The target is a nicotinamidase-related amidase from Actinomycetes.

Target sequence: MEALIIGDVQVGIVGFIPAAEGVLPPLAAAVAAARAKGVPVIYVRVALRADRAEVPARNPVATWMFEQGDLLQESSPQTAVHPAIAPQPGEPVLTKRRGSAFHGTDLDGILRARGITGVTLAGIATSGVVLATVIDAVERDYAITVLRDGCVDAETDVHEFLLDRIFPGRGARVVTAEQWIDGLG

Starting binder: FRESMSEKSKEYLDFLEKVADKGNDFDGLRIPYNKADYAQFLKESKGVSPKVHRAVAIYTLFRLL

Structure prediction before any mutation:
């Protein structure tokens, strides 16, 4: 049994990064198909606490991000899941503070409680949340699928290297959303 | 402004100026890979133009996601 997990496809991120809009049509199709077939959809968003409790002073990149206004502030509408793939009641929306969808979230507990043994992953960016989550899922013995057209990265060569070499080399199945949908039967 | 940057920060500035000139498109550009150099660049980057500042923000966001 599998779940569709979508990382960091949020209003502010998509609006700020022009290339990220391209993931929306294939992800919307995948979400609709998942719902029609009873495949759970789980969303993960990245957001910073207003009190900065998890932001170490020695991390100037994290400090710099706080200075960019409300883009990643957890109470801001900017951190909401993008409306093109909006969550429905009963679909969890998890908040992460680090790269992996598993780190510091309820994701593993939710998957285990529901008897889920396979994860289908997509999101922004291929070398960020997607990579970190693939590696965590490998270490947790999940079967892994990645939706290549549901991922985007700034670096085309890194994006393609991960999808064509690293992820398959770690045993992940890499397919398009359309191929994944067709496999649902 | 540029003259006050460390040499490694200038490498990031050159990269991000090219990104900005391409309309925030990273394709075909060689990215500097020293994380400590990027942190230092961020400290020194407050004087960049608004166009370059947008490229910095987009790149930083990609590195965090």
């Amino acid at each position: 049994m599998e779940a569709l997990i979508i990382g960091d496809v949020q209003v502010g991120i998509v609006g700020f990064i022009p290339a990220a809009e391209g993931v929306l049509p294939p992800l919307a199709a995948a979400v609709a198909a998942a719902r029609a077939k009873g495949v759970p959809v789980i969303y993960v968003r990245v957001a910073l606490r207003a009190d900065r409790a998890e932001v170490p002073a020695r991390n100037p990149v994290a400090t710099w991000m706080f200075e960019q206004g409300d883009l990643l502030q957890e109470s801001s509408p900017q951190t909401a899941v993008h409306p093109a793939i909006a969550p429905q009641p009963g679909e969890p929306v998890l908040t992460k503070r680090r790269g992996s969808a598993f780190h510091g979230t309820d994701l593993d507990g939710i998957l285990r409680a529901r008897g889920i043994t396979g994860v289908t992953l997509a999101g922004i960016a291929t070398s960020g949340v997607v990579l970190a989550t693939v590696i965590d899922a490998v270490e947790r013995d999940y079967a892994i699928t990645v939706l290549r057209d549901g991922c985007v990265d700034a670096e085309t060569d890194v994006h393609e290297f991960l999808l064509d070499r690293i992820f398959p080399g770690r045993g992940a199945r890499v397919v398009t959303a359309e191929q994944w949908i067709d496999g649902l039967g | 402004f540029r003259e006050s940057m460390s040499e490694k920060s200038k490498e990031y500035l050159d990269f991000l100026e090219k990104v900005a000139d391409k309309g925030n498109d990273f394709d075909g550009l060689r990215i500097p890979y020293n994380k400590a150099d990027y942190a230092q660049f961020l400290k020194e980057s407050k004087g960049v133009s608004p166009k370059v500042h947008r490229a910095v923000a987009i790149y930083t966001l990609f590195r965090l996601l």

Every structure and binding outcome here is computed, and none is measured.

## Trial 1: Positions 56, 61 and 65

Problem: What follows from changing the binder's V to I at position 56, L to K at position 61 and L to N at position 65?

Solution: Predicted binding is reduced. Originally, V56 touches target W64, while both leucines meet hydrophobic target residues, including I13. The variant cannot be placed reliably. Polar replacements probably suit this greasy surface poorly, though no edit is tested alone. The start remains the baseline.

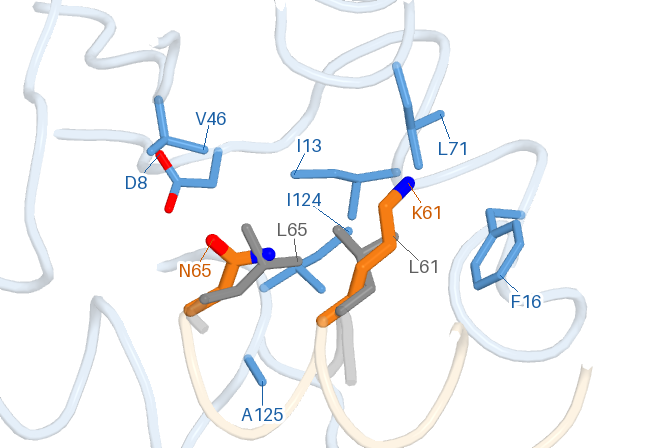
L to N at position 65 and L to K at position 61, old side chains gray and new orange, with target residues including I13, F16 and I124 in blue. The close-ups each come from a single predicted structure, whose polar contacts are dashed; only those that persist from model to model count as bonds in the text.

## Trial 2: Position 54

Problem: How does the binder's third helix take R to P at position 54?

Solution: Predicted affinity is lower. R54 only grazes target F16, yet the variant's placement becomes uncertain. Proline lacks the backbone NH that helices use for hydrogen bonding, so it may distort this one.

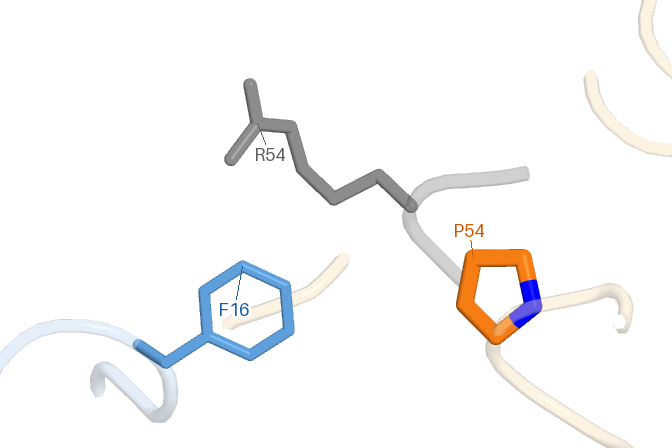
R to P at position 54, overlaid on the baseline pose beside target F16.

## Trial 3: Position 42

Problem: What about L to P at position 42, in the second helix?

Solution: This is a predicted loss. L42 rests against target V61 and W64, and no dependable pose emerges with proline, which likely sacrifices that packing and strains the helix.

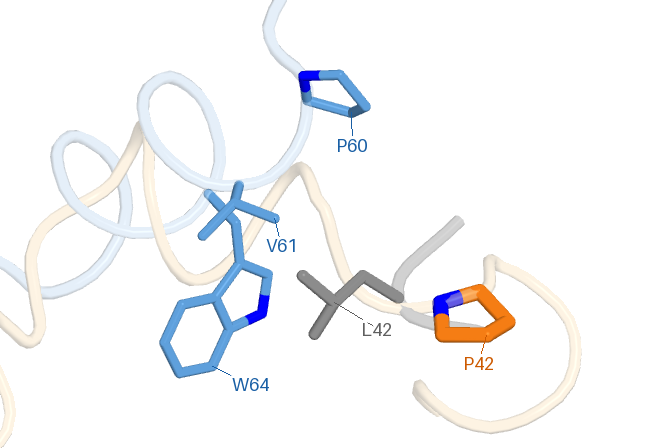
L to P at position 42, overlaid on the baseline pose with target P60, V61 and W64.

## Trial 4: Position 26

Problem: What does F to L at position 26, in a binder loop, do?

Solution: Predicted binding is improved, and this becomes the baseline. Both side chains touch target A154. Nearby, binder D27 gains packing and a hydrogen bond to the backbone of target T156, and binder R30 gains a salt bridge to target D157. Binder I31 and L61 lose target E155 and I13, respectively. The smaller residue may let the loop settle more favorably.

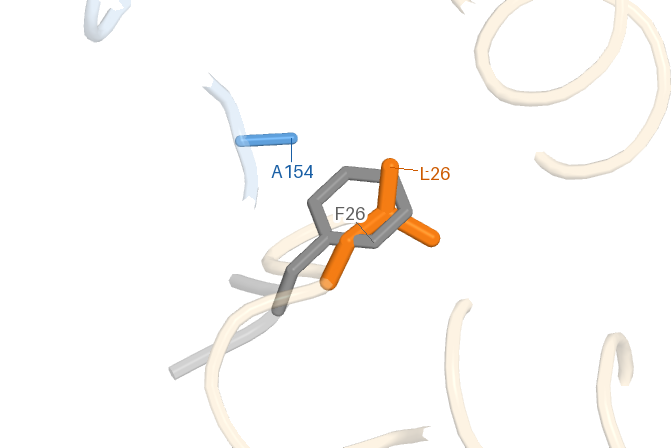
F to L at position 26, beside target A154.

## Trial 5: Position 27

Problem: How does D to N at position 27, in the same loop, fare?

Solution: Predicted affinity is far lower. D27 hydrogen bonds to the side chain and backbone of target T156, and its own backbone bonds to that of target A154. With asparagine, the binding arrangement is unresolved. The two are similar in size, suggesting that aspartate's charge or its paired acceptor oxygens matter.

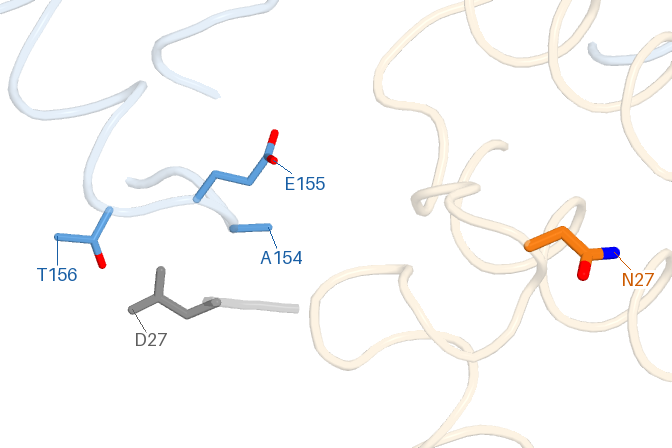
D to N at position 27, overlaid on the baseline pose with target A154, E155 and T156.

## Trial 6: Position 30

Problem: Further along the loop, what comes of R to Q at position 30?

Solution: The variant is expected to be a much weaker binder. R30 forms salt bridges with target E155 and D157. Shorter, neutral glutamine cannot offer these, which may explain why it yields no trustworthy pose.

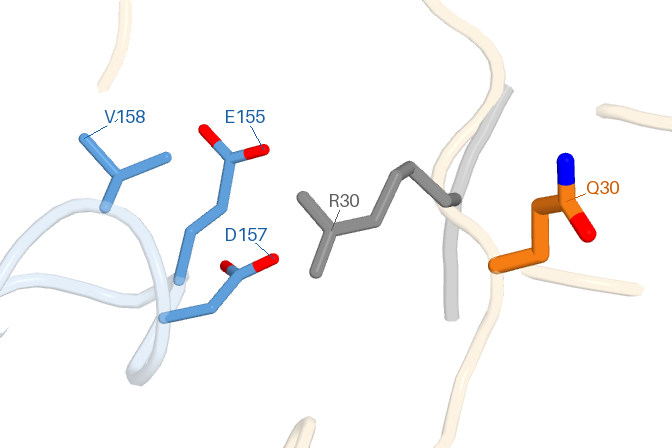
R to Q at position 30, with target E155, D157 and V158.

## Trial 7: Position 60

Problem: What is the effect of T to V at position 60, in the third helix?

Solution: The predicted loss is large. T60 lies against target W64 and M65, whereas the variant has no reliable placement. Valine has nearly the same shape, so packing does not explain the result, although the missing hydroxyl may matter.

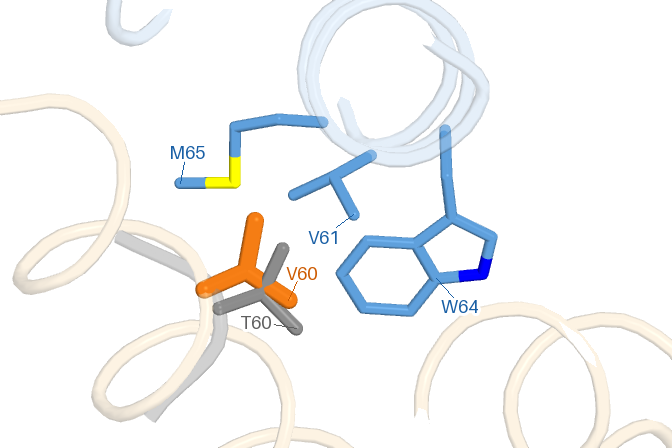
T to V at position 60, with target V61, W64 and M65.

## Trial 8: Position 65

Problem: What happens with L to I at position 65, the binder's C-terminus?

Solution: Predicted affinity is far higher, and the edit is carried forward. Isoleucine keeps leucine's contact with target I13 and backbone hydrogen bond to target V129, adding packing against target I124 and a backbone bond to target A125. Branching nearer the backbone may seat the terminus better, apparently outweighing contacts lost elsewhere with target N59, V61 and L71.

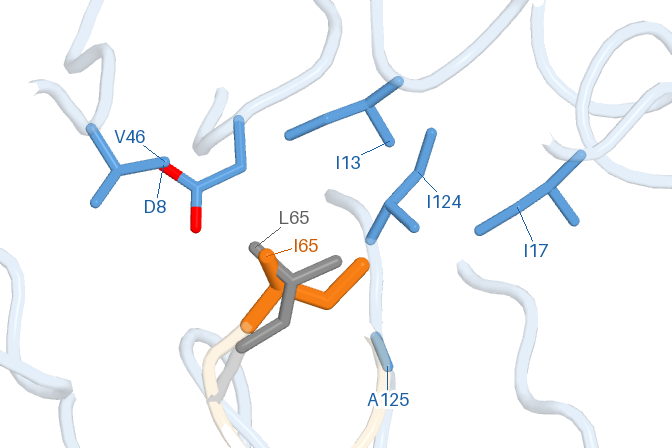
L to I at position 65, with target residues including I13, I124 and A125.

## Trial 9: Position 29

Problem: How does the binder loop respond to L to K at position 29?

Solution: Predicted binding is sharply reduced. Leucine only brushes target E155, and lysine holds no lasting contact. Binder D27 loses its backbone bond to target A154, although binder L61 and R63 gain target L72 and E155, respectively. Leucine may help shape the loop.

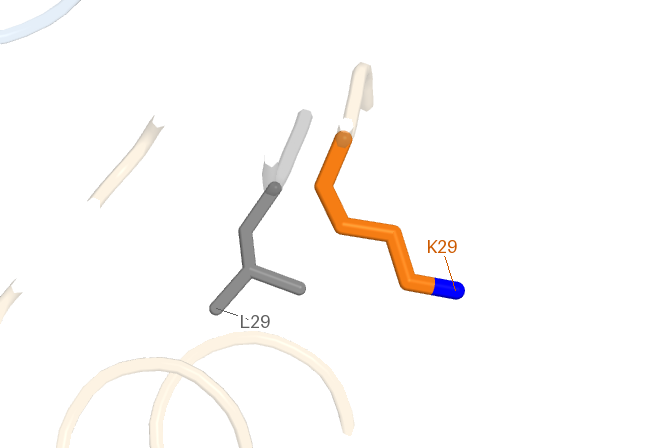
L to K at position 29, with no target residue near enough to draw.

## Trial 10: Position 38

Problem: Where does Y to K at position 38, in the second helix, leave the design?

Solution: It is expected to be a far weaker binder. Either residue merely skims target V61. Binder I31 gains contact with target E155, but binder D27 loses its hydrogen bonds to target A154 and T156, suggesting that tyrosine supports the loop indirectly.

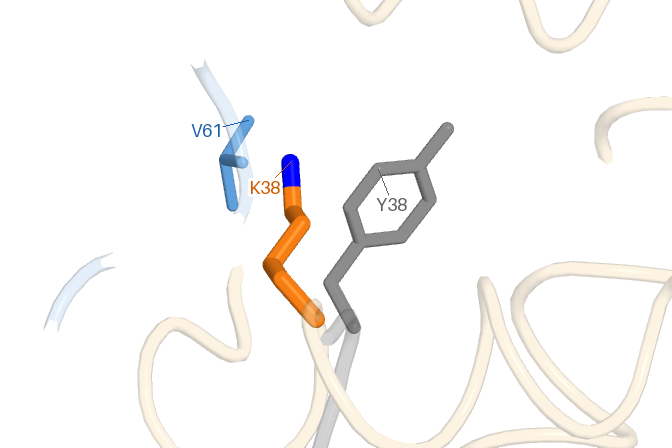
Y to K at position 38, beside target V61.

## Trial 11: Position 35

Problem: In the same helix, what does K to Y at position 35 bring?

Solution: It brings a large predicted loss. Lysine scarcely reaches target N59 and V61, while tyrosine hydrogen bonds to the former and presses against the latter. Binder L61 and L64 also gain packing. However, the backbone bond between binder D27 and target A154 disappears again, perhaps costing more than the additions supply.

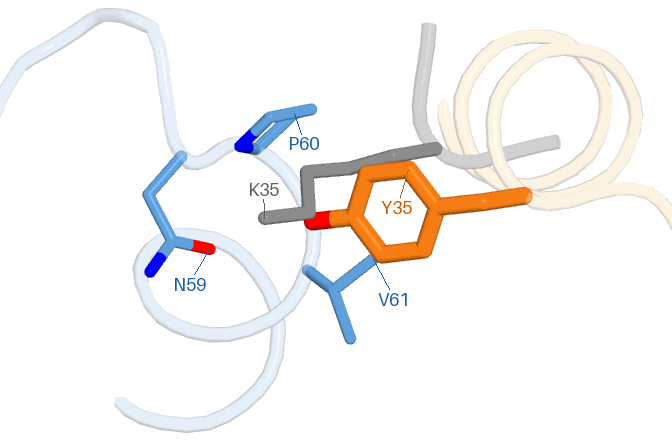
K to Y at position 35, with target N59, P60 and V61.

## Trial 12: Position 33

Problem: How does Y to F at position 33, a loop residue, compare?

Solution: Predicted binding is essentially unchanged, and the baseline keeps tyrosine. Its faint contact with target V61 vanishes in the variant, as does the salt bridge from binder R30 to target D157. The hydroxyl seems to contribute little.

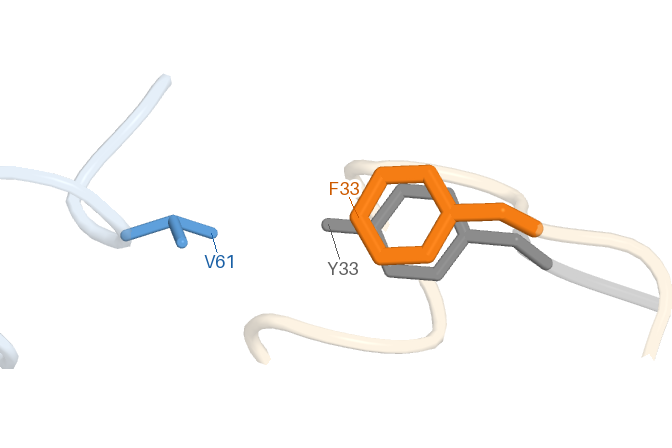
Y to F at position 33, beside target V61.

## Trial 13: Positions 39, 53 and 57

Problem: What results from combining the helix edits A to V at position 39, H to Y at position 53 and A to L at position 57?

Solution: A predicted gain makes this the baseline. V39 retains contact with target P60. Y53 preserves the hydrogen bond to target Q68 and adds packing against target W64. Where alanine touches only target F16, L57 also reaches target W64, M65 and Q68. Fuller hydrophobic coverage plausibly helps, even with binder D27 now near the like-charged target D157, but no single edit can be credited.

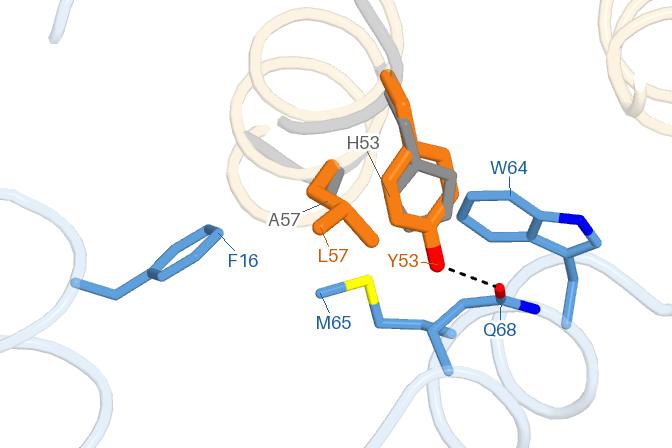
A to L at position 57 and H to Y at position 53, with target F16, W64, M65 and Q68.

## Trial 14: Positions 27, 57 and 58

Problem: How do D to S at position 27, L to V at position 57 and I to F at position 58 fare together?

Solution: Predicted affinity is lower. Of aspartate's loop contacts, serine keeps only a hydrogen bond to target T156. In the third helix, V57 retains leucine's partners, and F58 extends beyond target F16 to I17 and A154. Binder L61 and F62 lose target I17 while gaining other contacts. The thinner hydrogen bonding or crowding by phenylalanine could be responsible.

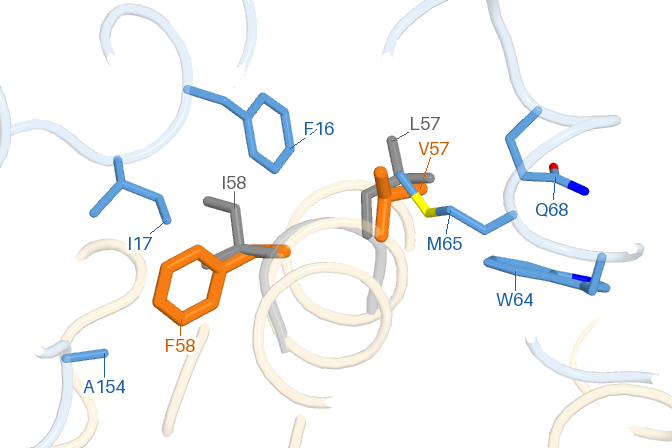
L to V at position 57 and I to F at position 58, with target residues including F16, I17, W64 and A154.

## Trial 15: Position 53

Problem: What does Y to F at position 53, in the third helix, do?

Solution: Predicted affinity stays about the same, so tyrosine remains. Phenylalanine still meets target W64 and replaces the hydrogen bond to target Q68 with packing, while binder L42 loses target V61. The ring appears to matter more than its hydroxyl.

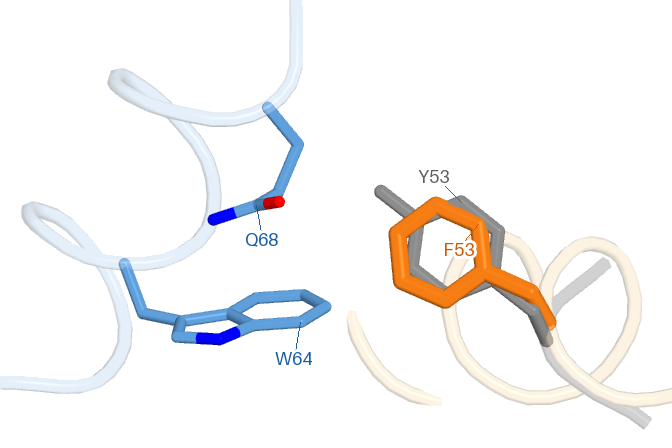
Y to F at position 53, with target W64 and Q68.

## What the target wants

The best design overall comes from trial 13: FRESMSEKSKEYLDFLEKVADKGNDLDGLRIPYNKADYVQFLKESKGVSPKVYRAVLIYTLFRLI

It carries L26, V39, Y53, L57 and I65, has a confidently modelled interface, and is expected to be a much stronger binder than the start.

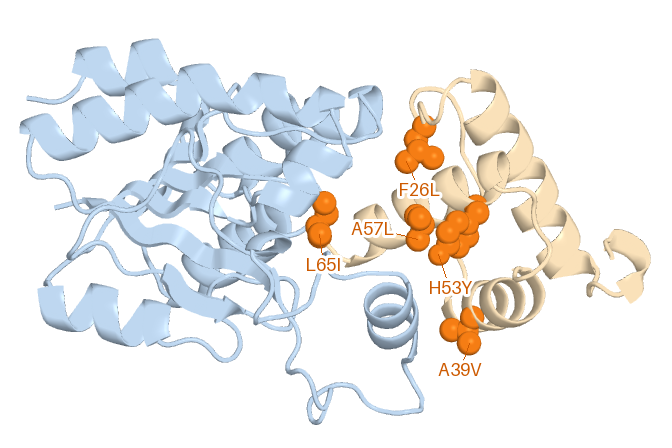
The final complex, with the target pale blue, the binder pale orange and side chains that differ from the start as orange spheres.

The predictions favor a largely hydrophobic helical face against target F16, I17, V61, W64 and M65. Binder L42, V56, L57, I58, L61, F62 and L64 supply it, alongside threonine at position 60 and either tyrosine or phenylalanine at position 53. At position 65 they favor isoleucine, fitted against target I13 and I124 with its backbone bonded to target A125 and V129.

Along target A154 to D157, they favor a binder loop with leucine at position 26, a hydrogen-bonding aspartate at position 27 and a salt-bridging arginine at position 30.

They disfavor proline in the contacting helices, neutral replacements for binder D27 or R30, valine at position 60 and, tentatively, polar residues at positions 61 and 65. Peripheral edits also need care: lysine at position 29 or 38 and tyrosine at position 35 each disturb the hydrogen bonding of binder D27 and bring a large predicted loss, despite adding contacts elsewhere.